# Mutating a nanobody against a Christiangramia GOLD domain-containing protein

The target is a GOLD domain-containing protein from Christiangramia, and the sequence used may be just one domain of it. The binder is a nanobody, a single antibody domain with three recognition loops, CDR1 to CDR3. Every structure and binding effect here, however plausible, is a prediction and not a measurement.

Target sequence: MRTSLNLLFIALFVLMNVSCNEDDVETDCITGEVALIDKVEAPETAMVNETVSIDVTFLIKNTCGSFTDFKESSTEEGKIIEVLVAYFGCNCAQAIKKDTRTYEFTPRSAGVYQLNFRSSTNELITINIEVTEQS

Starting nanobody: EVQLVESGGGLVQPGGSLRLSCVGSGRVFSTQDLGWYRQAPGQEPEFLARIDPEGDTEYADSVKGRFTISRDLAKSTVYLQMDYLKPEDTAVYYCNAFDDRTRPEAWGQGTQVTVSS

Computed backbone of the complex, before any changes:
Amino acid sequence: MRTSLNLLFIALFVLMNVSCNEDDVETDCITGEVALIDKVEAPETAMVNETVSIDVTFLIKNTCGSFTDFKESSTEEGKIIEVLVAYFGCNCAQAIKKDTRTYEFTPRSAGVYQLNFRSSTNELITINIEVTEQS
Amino acid sequence: EVQLVESGGGLVQPGGSLRLSCVGSGRVFSTQDLGWYRQAPGQEPEFLARIDPEGDTEYADSVKGRFTISRDLAKSTVYLQMDYLKPEDTAVYYCNAFDDRTRPEAWGQGTQVTVSS
């Protein structure tokens, strides 16, 4: 009789604890990554002091993902641009979607500008833009 | 194993200031990009500020001049000083940390900032 009461009390306590765990799972589910780039659409030419707009289409792995920013870095081989995405949530439909965001820059001198978009771990999509003086 | 913990959020009146802190457990911040982001209900996450390993900073236009990112490498802490707060600054604020050799990036769990009179 005492053991049966203790088992019932323990079972009720365990059930209440399980209910609390659901909230913890949702609050802990934040991750980030560099997105895979599907395509980059850029002009071939531009003018000094005019903003250049480049459309970058990338993959988001599930319904919890969102674009956060473009990250630039400099190397000896030039500027590298990465698309950063973040995933907020634990209950995400596993459906790949595409998103397109615009990368902008304003060249201040004439020349050929090389922009390297990281399309995957070891791959770059290289864009060259010929920038000329405004006449 | 690697954890970031934000703190310093709360309720503040318009025009007020807050300083957010993000403490990294088991991380070496000197080699990492450190950033702050926020998300308001029903909106996408918004980049706010980043400080790179060289100490160079970048700010989103929406907060430039009002927000300042800084770090204390000895305490493994990155800060966001937020001045002249507005109701539209109400959001959950998140820090992150990463470098080229350690992916995926680490994120904190967020701290709520509410700007209301």

Residues are numbered sequentially along each chain, without an antibody numbering scheme. The site lies mainly on the target's β-strands, with exposed hydrophobic residues (Ile30, Leu84, Ala86, Phe88) and charged ones (Asp69, Lys71, Arg101). The nanobody meets it with both its loops and its framework.

Each mutant is built on the best design so far, called the reference, and compared with it. The starting nanobody is the first reference.

## D33A, P104S and E105W

The binder's Asp33, in CDR1, packs against the target's Lys71 and forms a salt bridge with it. In CDR3, Pro104 grazes the target's Gly32 and Glu105 rests on it.

The predicted effect on binding, judged against the reference, is a large reduction. No reliable bound structure emerges. Alanine cannot make the salt bridge and tryptophan adds considerable bulk, but three simultaneous mutations leave the cause open.

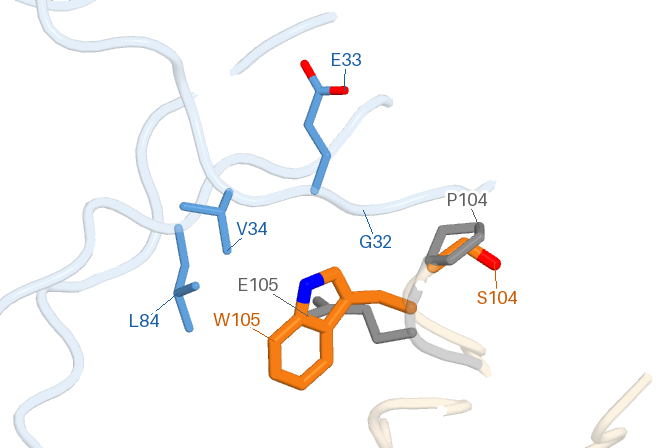
E105W and P104S laid onto the reference pose near the target's Gly32, Glu33, Val34 and Leu84, with old side chains gray, new ones orange and target residues blue. These views use one predicted model apiece and draw its polar contacts as dashes; the text goes by what most predictions agree on, which may be fewer bonds.

## D33L, F98I and E105Q

Leucine replaces Asp33, the partner of the target's Lys71. In CDR3, Phe98 lies against the target's Leu84 and Glu105 against its Gly32.

Introduced into the reference, these mutations produce a predicted loss in binding. The mutant's placement is uncertain. Losing the charge pair and the aromatic ring could both contribute.

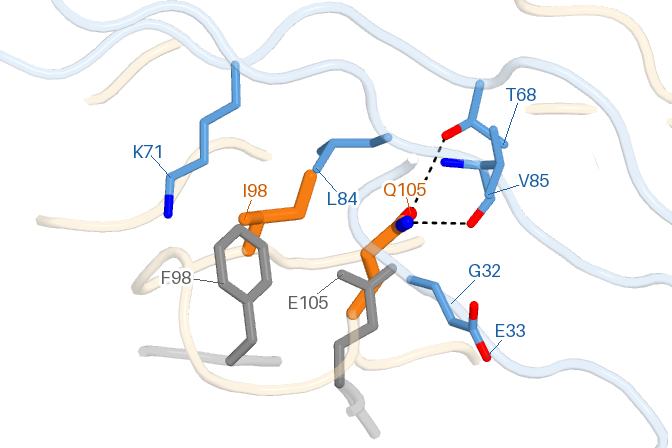
E105Q and F98I with the target's Gly32, Glu33, Thr68, Lys71, Leu84 and Val85.

## D100E

Asp100, in the binder's CDR3, has no lasting contact with the target. Glutamate keeps the charge and adds one methylene group.

The D100E mutant is likely to bind about as well as the reference, which is retained. Glu100 finds no steady partner either, so the extra length apparently matters little.

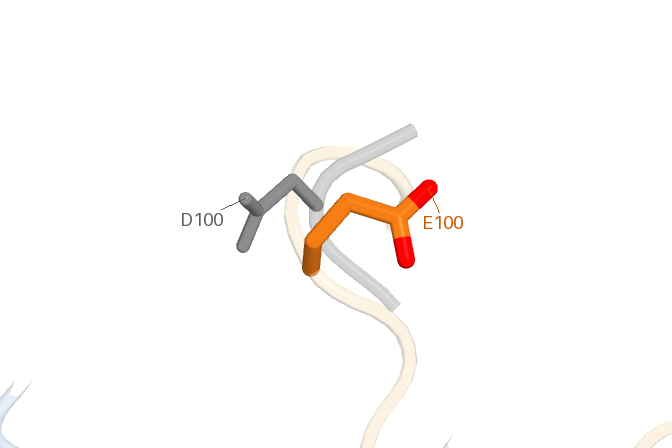
D100E, with no target residue close enough to be drawn.

## D33E

The same lengthening is applied to the binder's Asp33, which pairs with the target's Lys71.

If D33E is applied, binding is expected to go down. The complex can no longer be modelled with confidence. Since the charge is unchanged, geometry is the likely issue: a salt bridge needs its two ends at the right distance, and glutamate may overshoot.

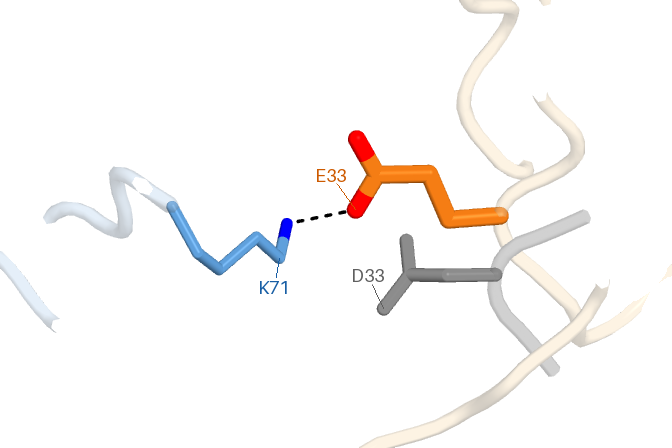
D33E beside the target's Lys71.

## R50V, R103A and E105L

Arg50, in the binder's CDR2, forms a salt bridge with the target's Asp69. Arg103 in CDR3 has no steady contact, while Glu105 sits on the target's Gly32.

The computed effect on binding is a steep reduction, with no dependable pose. Valine cannot replace the charge pair with Asp69, which makes R50V a suspect, though this mutant does not isolate it.

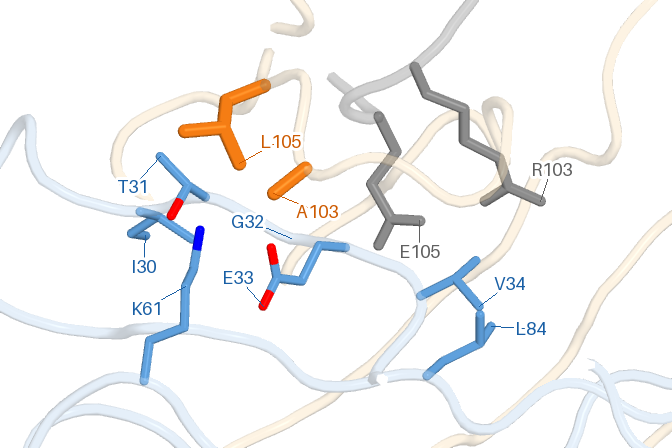
E105L and R103A laid onto the reference pose, with the target's Ile30 to Val34, Lys61 and Leu84.

## R50Y

Here the binder's Arg50, bridged to the target's Asp69, changes alone.

Introduced into the reference, R50Y produces a large predicted loss in binding. No convincing complex is found. Tyrosine is large and can donate a hydrogen bond, but it is neutral and rigid. The acid probably needs arginine's positive charge and flexible reach.

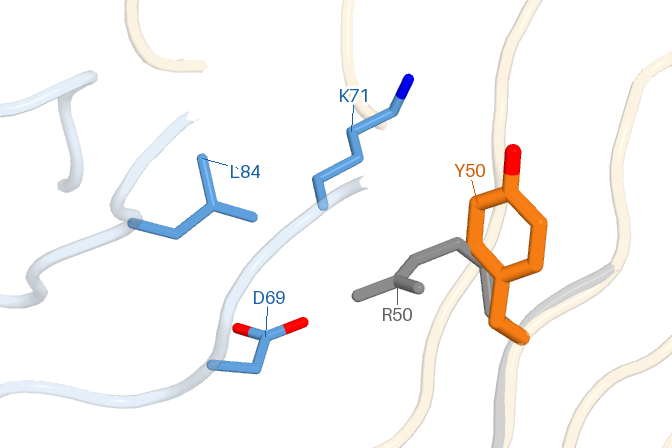
R50Y laid onto the reference pose, with the target's Asp69, Lys71 and Leu84.

## R50L, R103S and E105A

Leucine replaces the binder's Arg50 opposite the target's Asp69. Arg103, without a steady partner, and Glu105, on the target's Gly32, both shrink.

This mutant is likely to bind far less avidly than the reference, and its pose is unresolved. The missing salt bridge could account for that, so we learn little about the two CDR3 mutations.

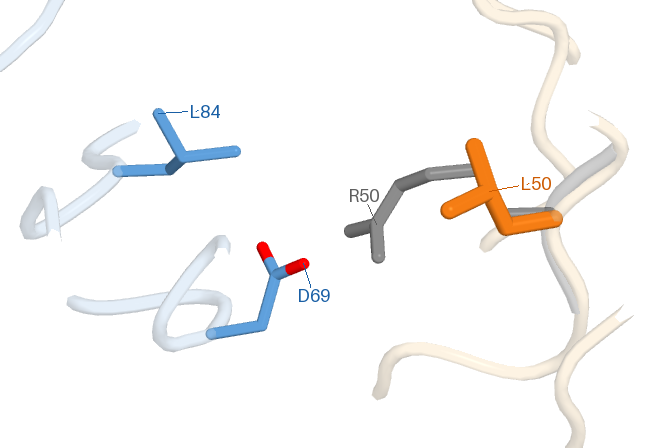
R50L laid onto the reference pose, with the target's Asp69 and Leu84.

## P104Q

The binder's Pro104 only brushes the target's Gly32. Replacing a proline also frees the backbone.

With P104Q, binding is expected to stay flat, and the reference stands. Gln104 makes no steady contact. The binder's Asp100 gains a salt bridge to the target's Lys71, and Trp107 reaches the target's Thr68. Meanwhile the binder's Asp33, Phe47 and Glu105 lose their packing on Lys71, Asp69 and Gly32, respectively. These shifts seem to cancel.

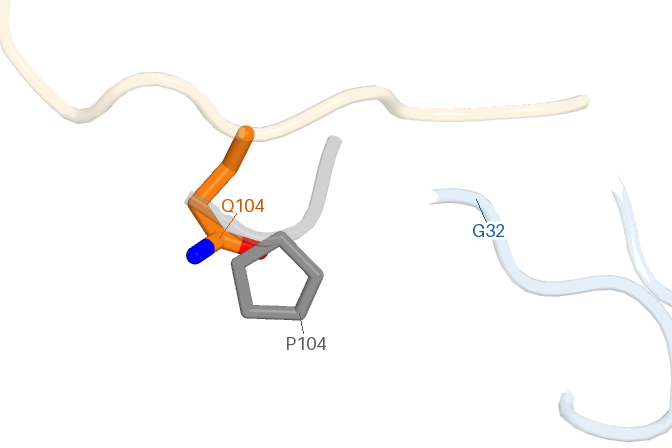
P104Q near the target's Gly32.

## L34N

Leu34 follows Asp33 in the binder's CDR1 and has no steady contact with the target. Asparagine is similar in size but polar.

The predicted effect of L34N on binding is an improvement, and this mutant becomes the reference. Asn34 has no steady target contact either, so the contacts do not explain the gain. An indirect effect on the shape of the loop is possible.

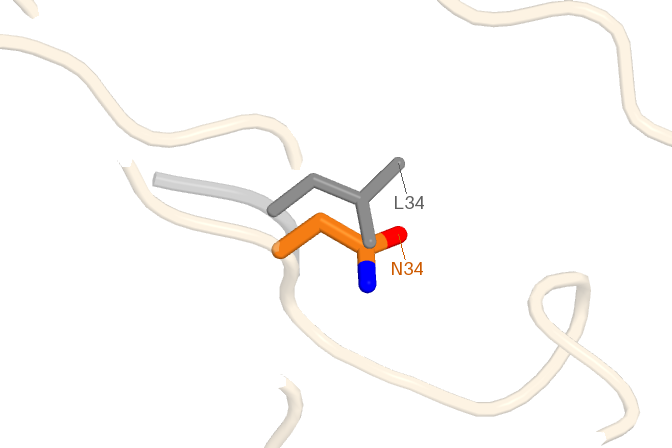
L34N, with no target residue near enough to be drawn.

## R50G

In the new reference, the binder's Arg50 both bridges to the target's Asp69 and packs against its Lys71. Glycine removes the side chain entirely.

R50G produces a severe loss in computed binding, leaving no trustworthy pose. Glycine has no side chain to clash, so the likelier cause is the absence of arginine's interactions, perhaps along with a looser backbone.

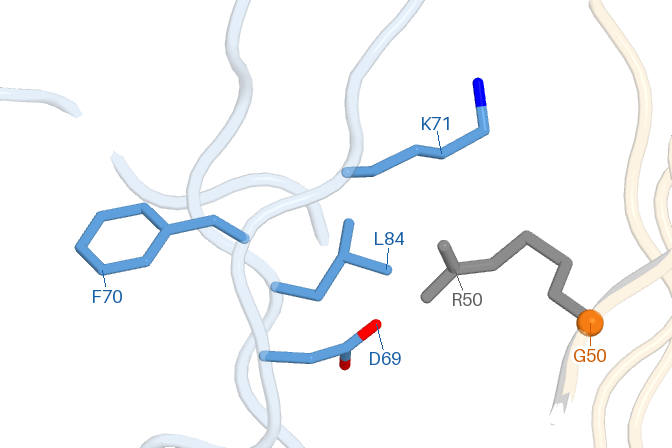
R50G laid onto the reference pose, with the target's Asp69, Phe70, Lys71 and Leu84.

## D33S, R50N and R103A

The binder's Asp33 and Arg50 hold the target's Lys71 and Asp69, while Arg103 now lightly touches the target's Val34.

The mutant is likely to bind much less avidly than the reference and cannot be placed reliably. Serine and asparagine can form hydrogen bonds, but these probably make poor substitutes for two salt bridges. The share of each mutation is unknown.

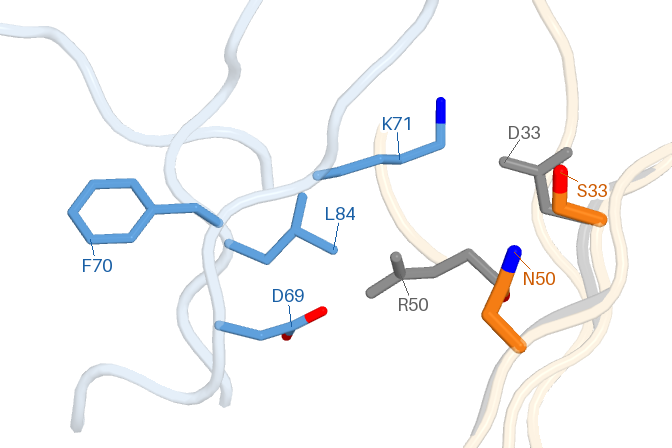
R50N and D33S laid onto the reference pose, with the target's Asp69, Phe70, Lys71 and Leu84.

## R50Q

Glutamine keeps some of the length and polarity of the binder's Arg50, which contacts the target's Asp69 and Lys71, but carries no charge.

If R50Q is applied, predicted binding falls sharply, again without a credible complex. Together with tyrosine and glycine, this suggests that neither bulk, flexibility nor hydrogen bonding can stand in for a long, positive side chain.

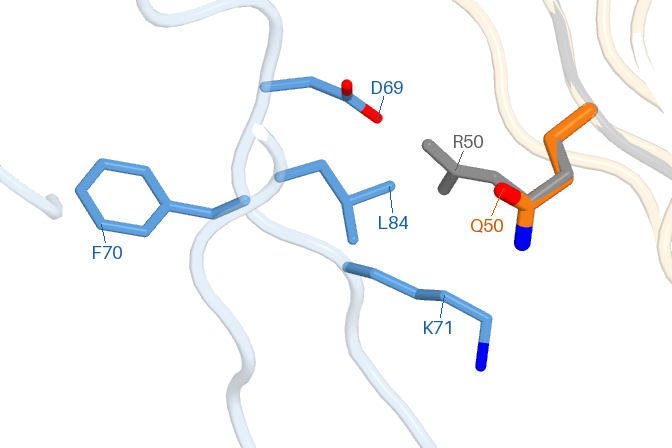
R50Q laid onto the reference pose, with the target's Asp69, Phe70, Lys71 and Leu84.

## D33N, R50D and P104Y

These mutations neutralize the binder's Asp33 opposite the target's Lys71 and reverse the charge of Arg50 opposite its Asp69. Tyrosine replaces Pro104, which skims the target's Gly32.

The modelled effect on binding is a large reduction, and the pose is undetermined. In the old arrangement, Asp50 would face another acid. That repulsion is a plausible cause, though the other mutations may add to it.

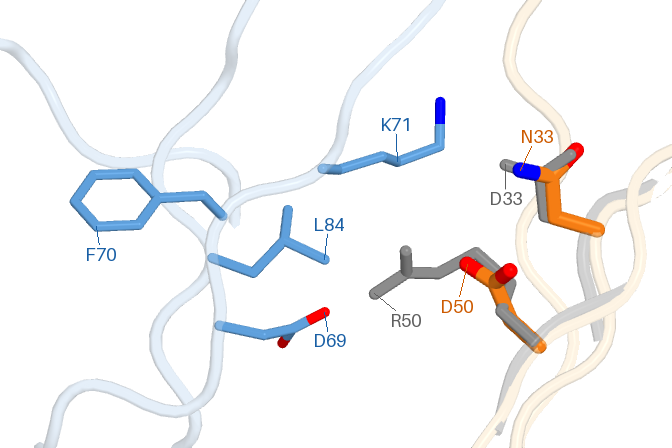
R50D and D33N laid onto the reference pose, with the target's Asp69, Phe70, Lys71 and Leu84.

## E105I

The binder's Glu105 packs only on the target's Gly32. Isoleucine is hydrophobic and branched at its β-carbon.

Introduced into the reference, E105I produces a large predicted gain in binding and is carried forward. Ile105 packs on the target's Gly32, Glu33 and Leu84, and its backbone hydrogen-bonds to that of Gly32. The binder's Trp107 also gains contact with the target's Thr68 and Phe88.

β-branched residues favor an extended backbone, which may help CDR3 lie along the target's strand. The mutation also removes an acid from the neighborhood of Glu33. Tryptophan, glutamine, leucine and alanine appeared here only alongside mutations at 33 or 50, so they were never judged on their own.

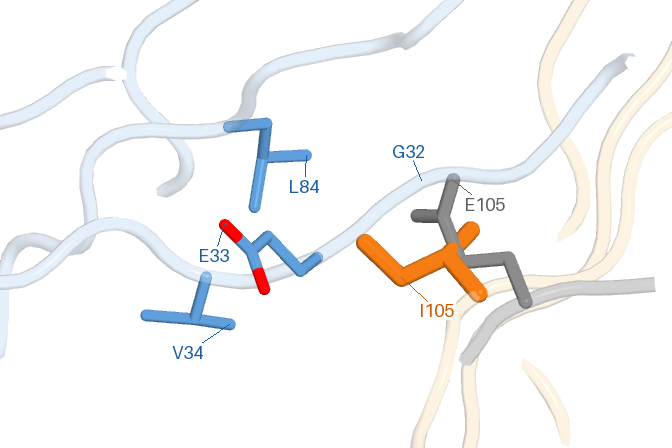
E105I with the target's Gly32, Glu33, Val34 and Leu84.

## I105V

Valine trims one carbon from the binder's Ile105, which is hydrogen-bonded to the target's Gly32 and packed on Gly32, Glu33 and Leu84.

The I105V mutant is likely to bind about as well as the reference, so isoleucine stays. Val105 keeps these contacts except the one with Leu84. The binder's Phe98 shifts from the target's Val34 to Leu84, Arg103 hydrogen-bonds to the Val34 backbone, and Trp107 loses the target's Phe88. A branched hydrophobic side chain seems to matter more than its exact length.

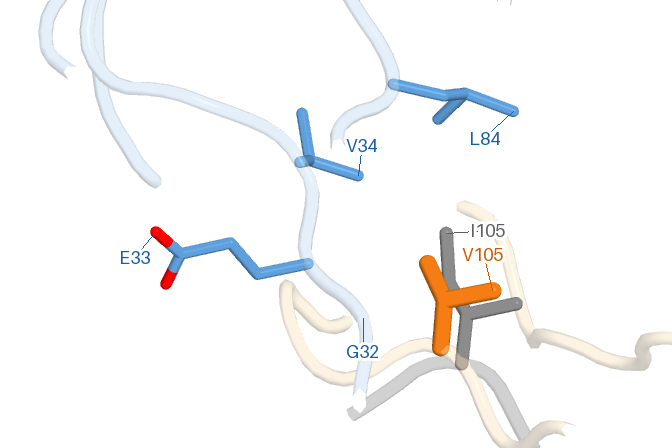
I105V with the target's Gly32, Glu33, Val34 and Leu84.

## P104D

The binder's Pro104 now grazes the target's Thr31 and Gly32. Aspartate introduces a negative charge.

With P104D, binding is expected to stay level, and the mutation is not kept. Asp104 has no steady contact. The binder's Ile105 loses its backbone hydrogen bond and its packing on the target's Leu84, Trp107 loses Phe88, and Arg103 approaches the like-charged target Arg118. In possible compensation, the binder's Phe98 packs on Leu84 and Asp100 bridges to the target's Lys71.

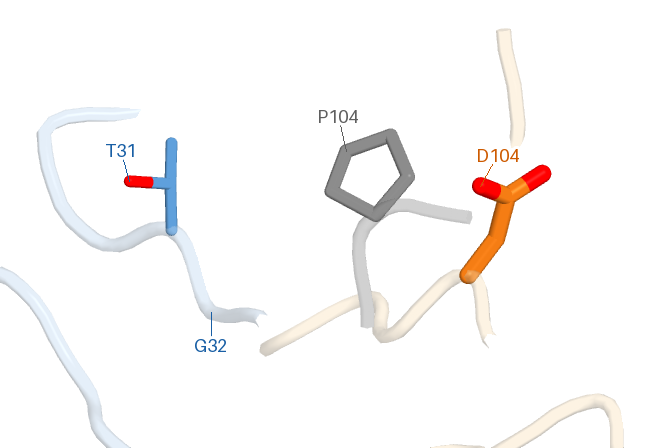
P104D near the target's Thr31 and Gly32.

## D52N, R103L and P104K

Neither Asp52 in the binder's CDR2 nor Arg103 in CDR3 has a steady target contact in the reference. Pro104 lightly touches the target's Thr31 and Gly32.

The predicted effect on binding is an improvement, making this the new reference. Leu103 forms a backbone hydrogen bond with the target's Val34 and packs on Val34, Arg118 and Thr121. Lys104 makes a salt bridge to the target's Glu33, although it also lies near the like-charged Lys61. Asn52 has no steady contact. Elsewhere, the binder's Glu44 replaces Pro45 against the target's Ser66, and Trp107 loses Thr68.

Leucine may suit the surroundings of Arg118 better than a second arginine, and lysine complements Glu33. No single mutation can be credited, because none was tested alone.

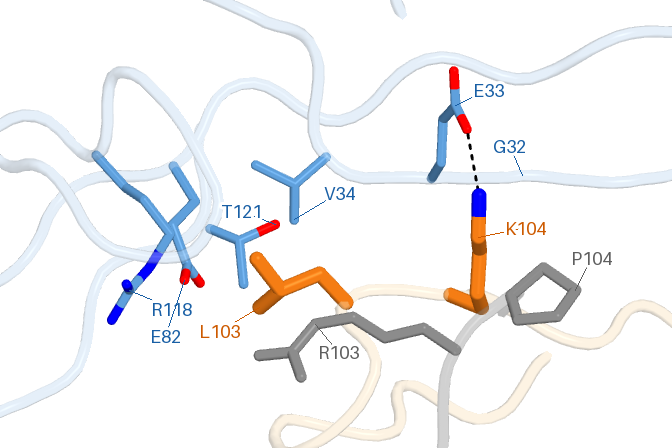
R103L and P104K, with the old binder laid onto the new pose, beside the target's Gly32, Glu33, Val34, Glu82, Arg118 and Thr121.

## The final design

This last mutant is the best overall. It carries L34N, D52N, R103L, P104K and E105I, has a confidently modelled interface, and is predicted to bind far better than the starting nanobody.

Final nanobody: EVQLVESGGGLVQPGGSLRLSCVGSGRVFSTQDNGWYRQAPGQEPEFLARINPEGDTEYADSVKGRFTISRDLAKSTVYLQMDYLKPEDTAVYYCNAFDDRTLKIAWGQGTQVTVSS

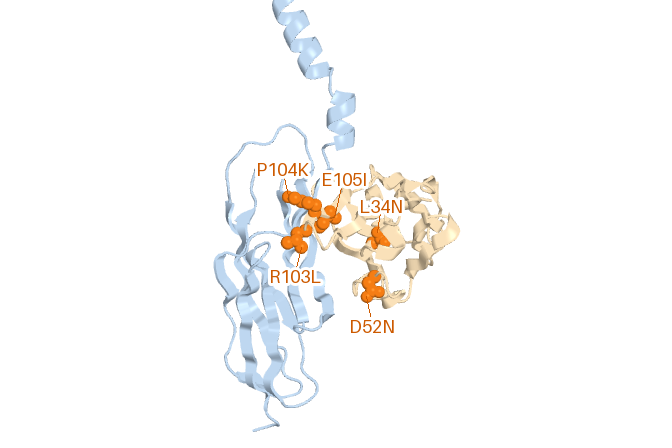
The whole final complex, with the target pale blue, the binder pale orange and the side chains that differ from the start as orange spheres.

## What this target wants from a binder

The predictions favor two matched charges: the binder's Arg50 against the target's Asp69, and its Asp33 against the target's Lys71. Every mutant that altered either has weaker predicted binding.

They also favor a CDR3 that pairs its backbone with the target's Gly32 and Val34. Position 105 suits a branched hydrophobic residue, isoleucine or valine. Leu103 and Lys104 are favored as a group with Asn52, while Asn34 helps for reasons that remain unclear. Position 100 accepts either acid, and 104 tolerates several side chains.

The remaining contacts were never tested individually. The binder's Phe98 covers the target's Val34, Lys71 and Leu84, while Pro45, Tyr94 and Trp107 together cover its Ile30, Ala86 and Phe88. The binder's Tyr37 and Phe47 meet the target's Asp69, and Glu44 pairs with its Arg101.

Above all, the predictions argue against removing the positive charge at 50, lengthening the acid at 33, or restoring glutamate at 105.